Designing a minibinder for the ribosome maturation factor RimP

The target is RimP from Bacteroidota, a bacterial protein that helps the small ribosomal subunit mature. The sequence used here may cover just one domain. The binding site combines an exposed strand edge, the helix beside it and several surrounding loops.

Target sequence: MDYAKIESAVDNAANDNGAFLVELELKPNNIIVAYVDSDKGLSIDQIKMINRQIESDLDRDVEDFNLTVSSPDLNRPLKIWRQYKKNIGRDLKVKFKDRQEEGMLEKVETDYLVLSIPNKKKSAPNVELEIQFADIAEAKVAIRFKKKF

Starting binder, 67 residues: QKKIFFKLKGKPFDGLQLILTTTSKIPTLIIIDKETGEILGIFEIDKDDNDDFFDKLDVKIEEYLNQ

Here is the predicted structure of the unmutated complex.
Amino acid sequence: MDYAKIESAVDNAANDNGAFLVELELKPNNIIVAYVDSDKGLSIDQIKMINRQIESDLDRDVEDFNLTVSSPDLNRPLKIWRQYKKNIGRDLKVKFKDRQEEGMLEKVETDYLVLSIPNKKKSAPNVELEIQFADIAEAKVAIRFKKKF
Amino acid sequence: QKKIFFKLKGKPFDGLQLILTTTSKIPTLIIIDKETGEILGIFEIDKDDNDDFFDKLDVKIEEYLNQ
């Protein structure tokens, strides 16, 4: 299957239904996994409509496929700027250059983010760390014990 | 748990992971609590009903909501 054709169909379906494409995986045997997200999280109706639009745009009679559309779990690395924006206020674990830091995501700008990291000195204020996106190898939301609704 | 995501069918909610798979055999929607990894619901469609998956998914969800 043509990756560019699939990516276009998935990207259009996400954008047309109030979401955005995070990552597209094309696996052996025409297994398509599309990770999509939205600023407020996906509804069941949104993921149905995204899936329906992709199914309509791709022709199973020409080449069969398996399609999964999924929102990301918390352990999936952040891939795009919009994901960072929606996670302001959450603790992130960020690998950049030869370092790894964990702190609250305080700001997201065009070229960099700012983490607020606890100071090792007990009475000192939190340290703000500016990290360029170009330097980030991997960023994840830090796993919490429990989340309240 | 059923009661919470019933109210959210049409509303977005970032605390859930939704996984919708379509195949030629068993289309499936899985709903997972992001924080705990708990599966809150699984909706499987009959193998014989390939062309109407999305409409039958709606019926199955409505049946579940009315239990």

The binder's first strand, including L18, L20 and T22, pairs with the target's backbone from L67 to S71. Its two helices flank the target helix running from I44 to E55, and a binder loop reaches the target's K40.

All structures and binding effects here come from computation, not experiment. Each mutant is built from, and compared with, the best design so far, called the baseline. Replacements are always in the binder.

1. D14M+L16I is expected to be a weaker binder. The binder's D14 forms salt bridges with the target's K86 and R90 and a backbone hydrogen bond with its K40. Methionine still touches K40 and K86 but makes none of those bonds. Position 16 only grazes the target's S71 either way, so the lost charge is the likelier cause.

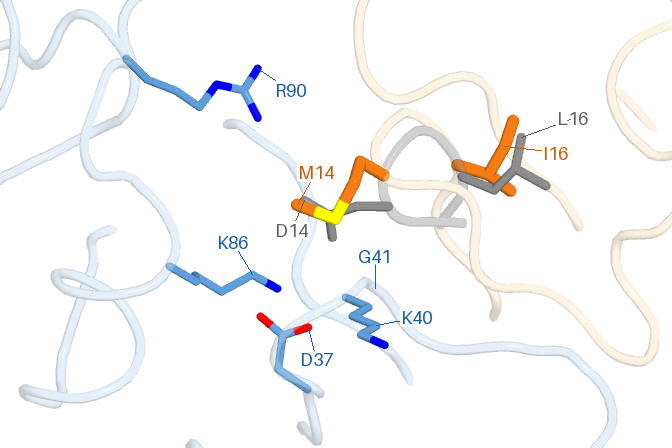
D14M+L16I near the target's K40, K86 and R90, with old side chains in gray, new ones in orange and target residues in blue. Only one of the repeated predictions is pictured each time, with dashes for its possible hydrogen bonds; the text follows the consensus of the predictions, so the two can differ.

2. With D14W+L29M+F54E, predicted affinity falls sharply, and no reliable complex emerges. The salt bridges of the binder's D14 are again removed, L29 is altered where it meets the target's I44, and an acid replaces the ring lying against the target's N51 and R52. Any of these could contribute.

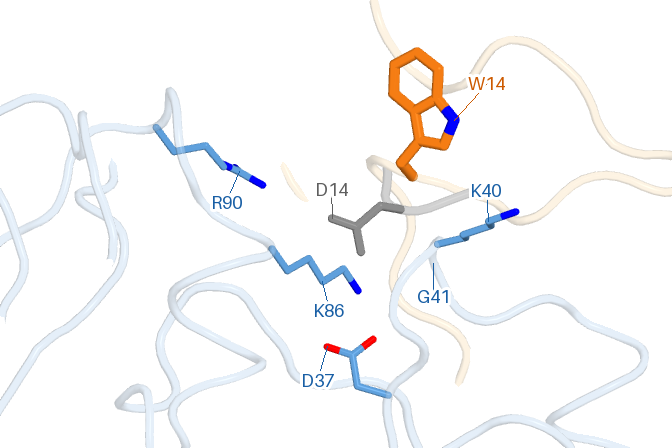
D14W beside the target's D37, K40, K86 and R90.

3. L16F+L18D+K34A is far inferior by the score and cannot be placed with confidence. In the baseline, the binder's L18 nestles among the target's L42, S43, I44 and I47. Burying an aspartate in this largely nonpolar patch is probably costly, though the other replacements may add to the damage.

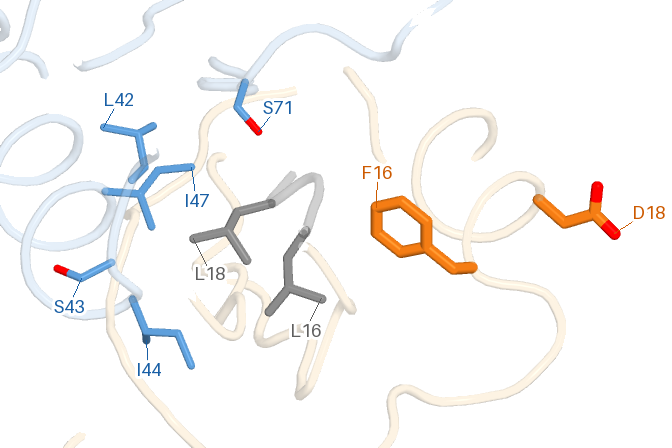
L18D and L16F overlaid on the baseline pose, with the target's L42, I44, I47 and S71.

4. Predicted binding is much weaker for L18H+L20T, which has no dependable pose. The two binder leucines together cover the target's I47, with L20 also reaching its N51. A polar ring and a short, hydroxyl-bearing side chain presumably make a poorer cover.

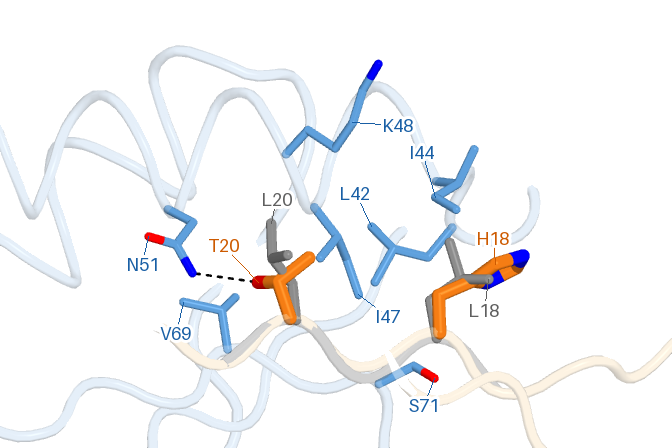
L18H+L20T among the target's I44, I47, N51 and V69.

5. L20E+E35D is computed to be highly unfavorable, leaving the binding mode uncertain. The binder's E35 only skims the target's L74, R144 and F145, and its replacement keeps the charge. Suspicion falls more on L20E, which would put an acid against the target's nonpolar I47.

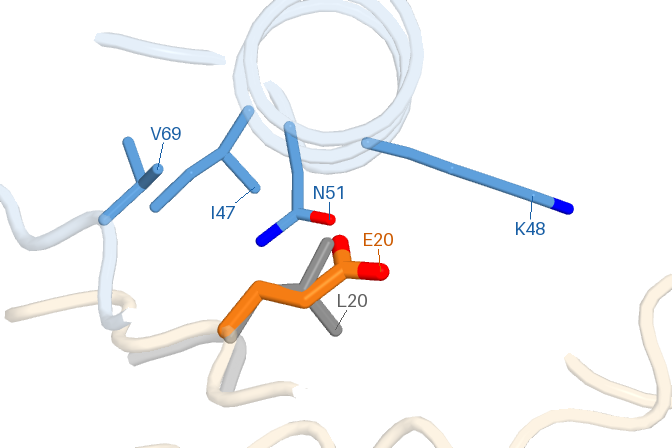
L20E next to the target's I47, K48, N51 and V69.

6. K9H+F13Y+L20P is expected to be a far weaker binder, and no convincing pose is found. Proline lacks the amide hydrogen used in strand pairing, a likely problem where the binder's L20 bonds to the backbone of the target's V69. K9H also gives up the lysine that pairs with the target's D45.

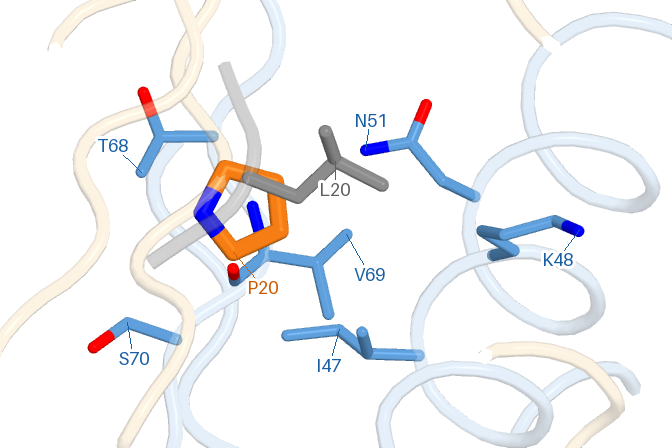
L20P superimposed on the baseline pose, near the target's I47, N51 and V69.

7. F54I+D55F leaves predicted affinity about the same, and the baseline stays. Neither new residue keeps a steady hold on the target, so the ring contact with its N51 and R52 and the salt bridge to R52 both disappear. Compensation may come from elsewhere: the binder's D49 now pairs with the target's K48 and R52, and the binder's F5 meets the target's I44.

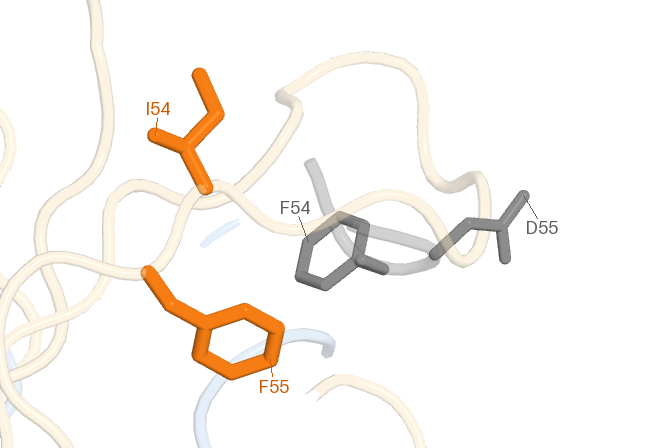
F54I+D55F with the old binder laid onto the new pose, and no target residue close enough to draw.

8. For L18K+L20Q, predicted affinity falls steeply and the model settles on no trustworthy complex. Both new side chains are long enough to stand in for leucine, but one ends in a charge and the other in an amide. The surface around the target's I47 appears to need nonpolar character as well as reach.

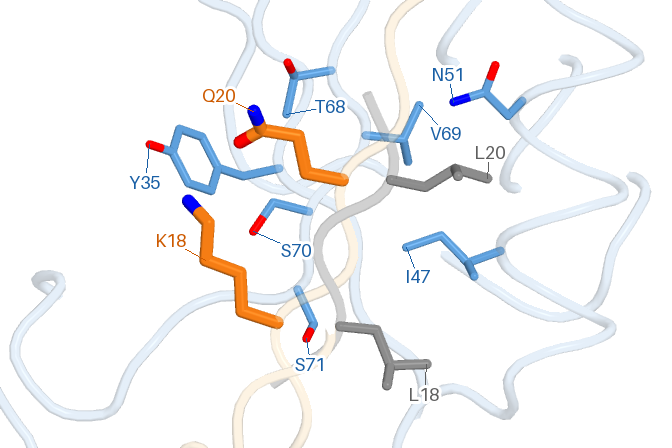
L18K+L20Q placed on the baseline pose, with the target's I47, N51, V69 and S71.

9. G10K+K11T+F54Y is superior by the score and becomes the baseline. Tyrosine keeps the old ring's contacts with the target's N51 and R52, extends to K48, and hydrogen-bonds to E55 and the backbone of R52. Binder positions 10 and 11 remain marginal contacts, while L8 gains a backbone bond to the target's I44, and P12 settles against the target's G41 and L42. The added hydroxyl is a plausible explanation, but it is not tested alone.

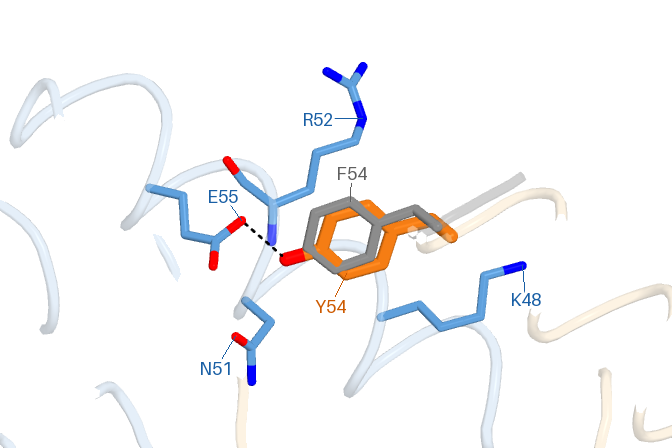
F54Y with the target's K48, N51, R52 and E55.

10. Predicted binding is essentially unchanged by L20Y+K34R+Y54R, which is not adopted. The binder's Y20 preserves leucine's contacts with the target's I47, K48 and N51, suggesting that a large ring can serve here. Its R34 gains a hydrogen bond to the backbone of the target's P72, while its R54 loses tyrosine's hydrogen bonds and sits by the target's like-charged R52. Gains and losses may cancel.

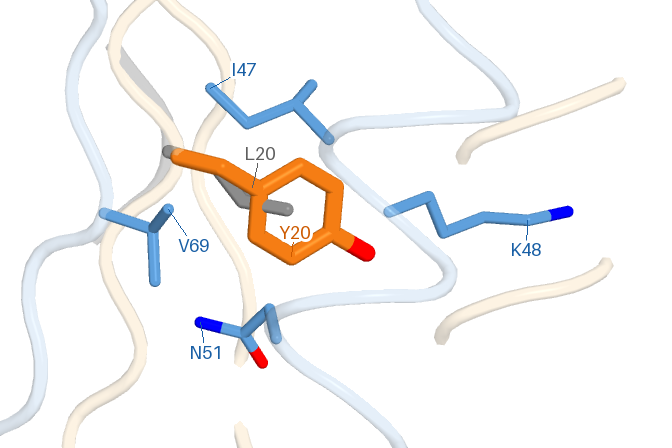
L20Y against the target's I47, K48, N51 and V69.

11. T22V+F53Y is expected to be a stronger binder, and both replacements are carried forward. Valine gives up threonine's side-chain hydrogen bonds to the target's E55 and R60, but still rests against E55 and keeps the strand pairing with L67. The binder's F53 has no lasting target contact, whereas Y53 leans on E55 and hydrogen-bonds to it. The tyrosine may be taking over the polar job while the branched valine supports the strand.

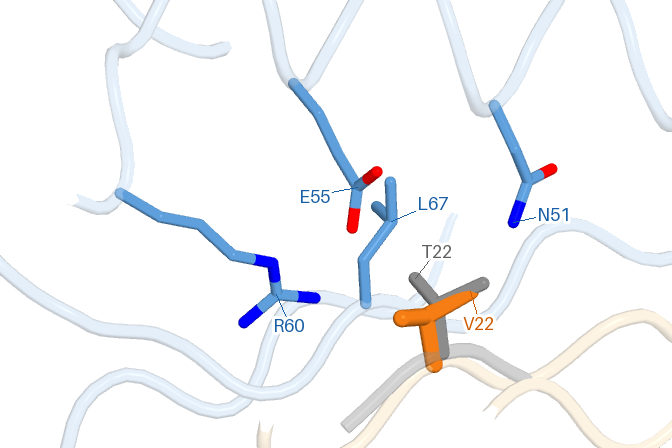
T22V near the target's N51, E55, R60 and L67.

12. L8M+L20I+Y54K is computed to be strongly unfavorable. The binder's M8 loses leucine's grip on the target's I44, and its K54 drops all of tyrosine's contacts along the target helix. Isoleucine at 20 retains the nonpolar contacts but not the backbone hydrogen bond to the target's N51. A baseline salt bridge between the binder's K10 and the target's D45 also goes, so the loss looks widely spread.

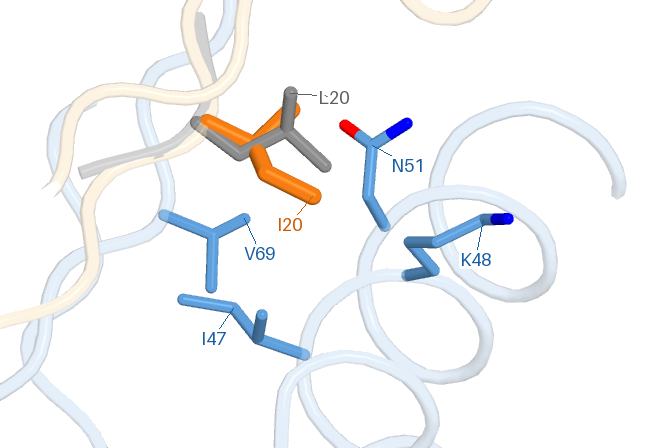
L20I beside the target's I47, K48, N51 and V69.

13. Predicted affinity falls with L8A+D51P. Alanine keeps the backbone bond to the target's I44 but lacks leucine's side-chain contact. The binder's I61 also leaves that residue, and its P12 slips from the target's G41 and L42. Thinner packing may be responsible, although proline at binder position 51, which has no steady target contact, could act through loop shape.

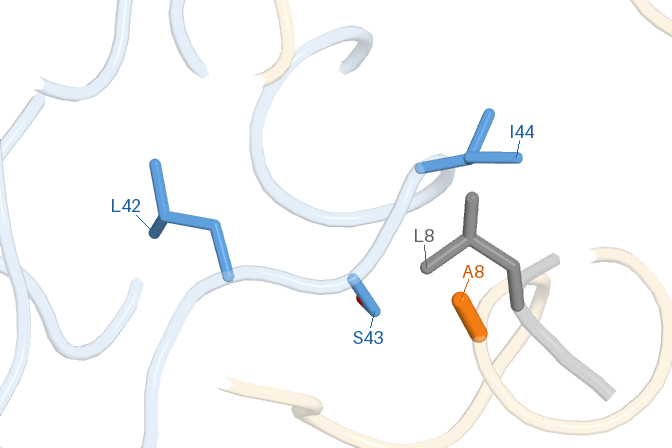
L8A by the target's L42, S43 and I44.

14. F5L+K34F is inferior by the score. Binder position 5 just brushes the target's I44 before and after. Phenylalanine at 34 removes a positive charge near the target's K86 and spreads from L74 onto P72 and D73, which looks helpful. The binder's D14 does lose some contact with the target's K40 and G41, but the contacts offer no clear explanation.

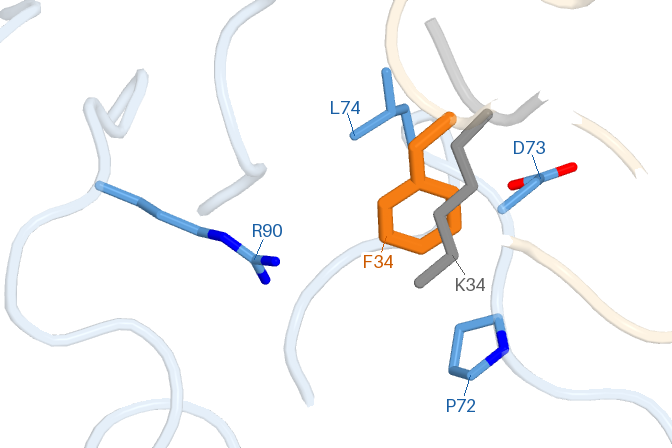
K34F alongside the target's P72, D73, L74 and R90.

15. Predicted binding is far weaker with K9L+Q17N, and no credible pose remains. Leucine cannot reproduce the salt bridge from the binder's K9 to the target's D45. The binder's Q17 hydrogen-bonds to the target's S70 and the backbone of S71, and asparagine, one carbon shorter, may not reach them.

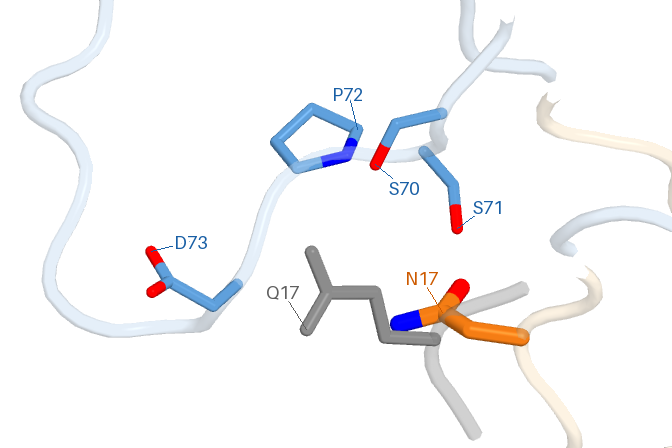
Q17N overlaid on the baseline pose, with the target's S70, S71, P72 and D73.

16. Q17N+L20A+K34P is far inferior by the score, again without a reliable complex. Besides shortening the binder's Q17, it strips away most of the side chain covering the target's I47, K48 and N51, and puts proline in the loop that meets the target's L74. Their separate effects cannot be untangled.

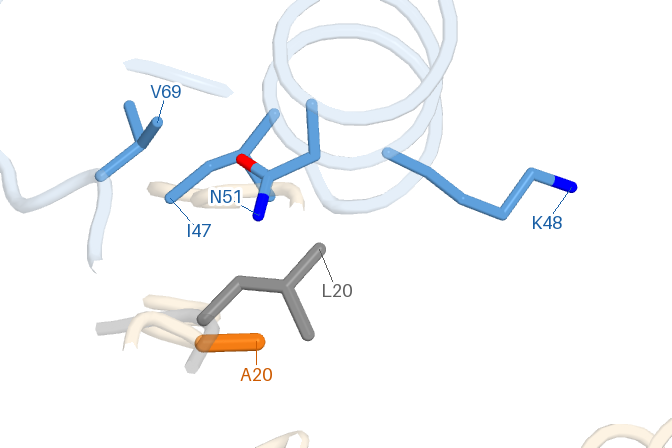
L20A set into the baseline pose, near the target's I47, K48, N51 and V69.

17. F13N+V22T+Y54F is computed to be unfavorable. The binder's N13 adds a backbone bond to the target's L42, and the restored T22 hydrogen-bonds to the target's N51. However, the ring at 54, now without its hydroxyl, leaves the target's K48, N51, R52 and E55 for I44. This fits the idea that the hydroxyl helps position the ring, without proving it.

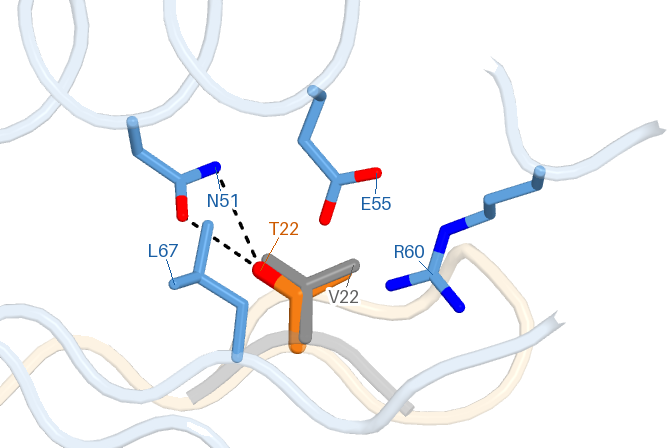
V22T with the target's N51, E55, R60 and L67.

18. D14N+T21A+S24V is expected to be a weaker binder. Asparagine hydrogen-bonds to the target's K86 and the backbone of D39 and G41, but cannot form aspartate's salt bridges to K86 and R90. The binder's A21 also loses the hydrogen bond to the target's T68, while position 24 stays peripheral. As with the earlier replacements of the binder's D14, the missing charge may matter.

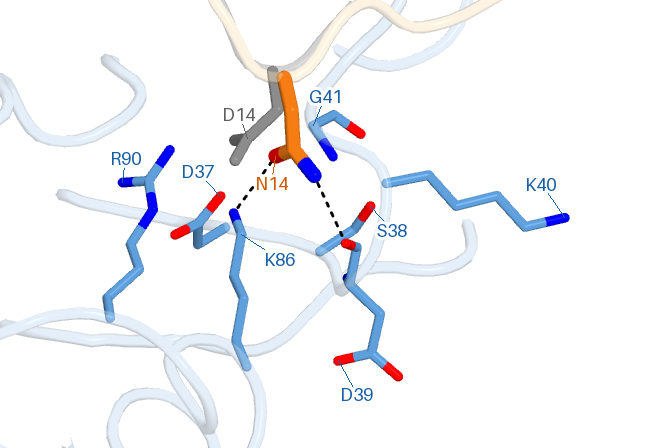
D14N amid the target's D39, K40, G41, K86 and R90.

19. With L8M+K10Y+L29T, predicted affinity falls a long way, and the pose is unresolved. The binder's L8 and L29 both lie against the target's I44, and its K10 pairs with the target's D45. Disturbing both leucines while removing the charge probably loosens this end of the interface.

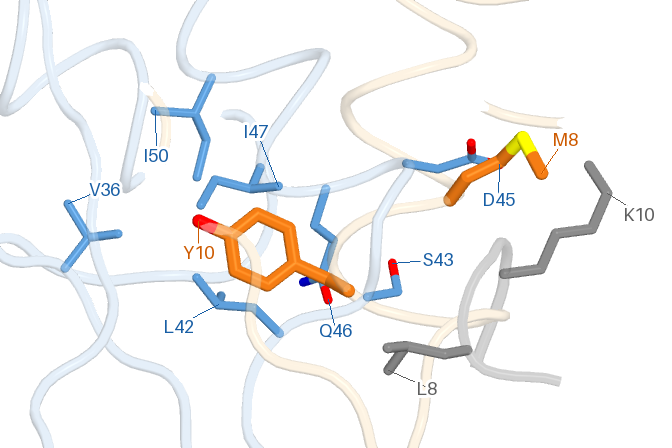
L8M and K10Y laid onto the baseline pose, near the target's L42, S43, D45 and I47.

The best design overall is mutant 11, which carries G10K+K11T+T22V+F53Y+F54Y. It is far superior to the starting binder by the score, and its interface is predicted with confidence.

Final sequence: QKKIFFKLKKTPFDGLQLILTVTSKIPTLIIIDKETGEILGIFEIDKDDNDDYYDKLDVKIEEYLNQ

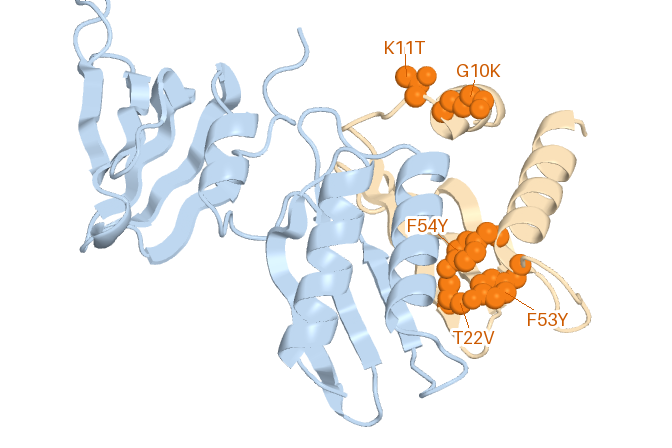
The final complex, with the target in pale blue, the binder in pale orange and side chains that differ from the start as orange spheres.

The predictions favor a binder whose strand pairs with the target's L67, V69 and S71 and lays large hydrophobic side chains over its I44 and I47. Leucines at binder positions 18 and 20 do this, with tyrosine apparently tolerated at 20, while L8 and L29 help enclose the target's I44. Valine fits at binder position 22, and Q17 has the reach to bond to the target's S70 and S71.

Around that core, the favored design matches the target's charges: binder D14 faces target K86 and R90, binder K9 and K10 face target D45, and acids on the binder's second helix face target K48 and R52, though the pairing with R52 can be rearranged. Tyrosines at binder positions 53 and 54 combine ring contacts with hydrogen bonds to the target's E55.

The predictions argue against charged or polar residues at binder position 18, and against small, charged or amide side chains or proline at 20. They also discourage neutralizing the binder's D14, shortening its Q17 or replacing its L8. Because every mutant combines replacements, these preferences are inferences from recurring patterns.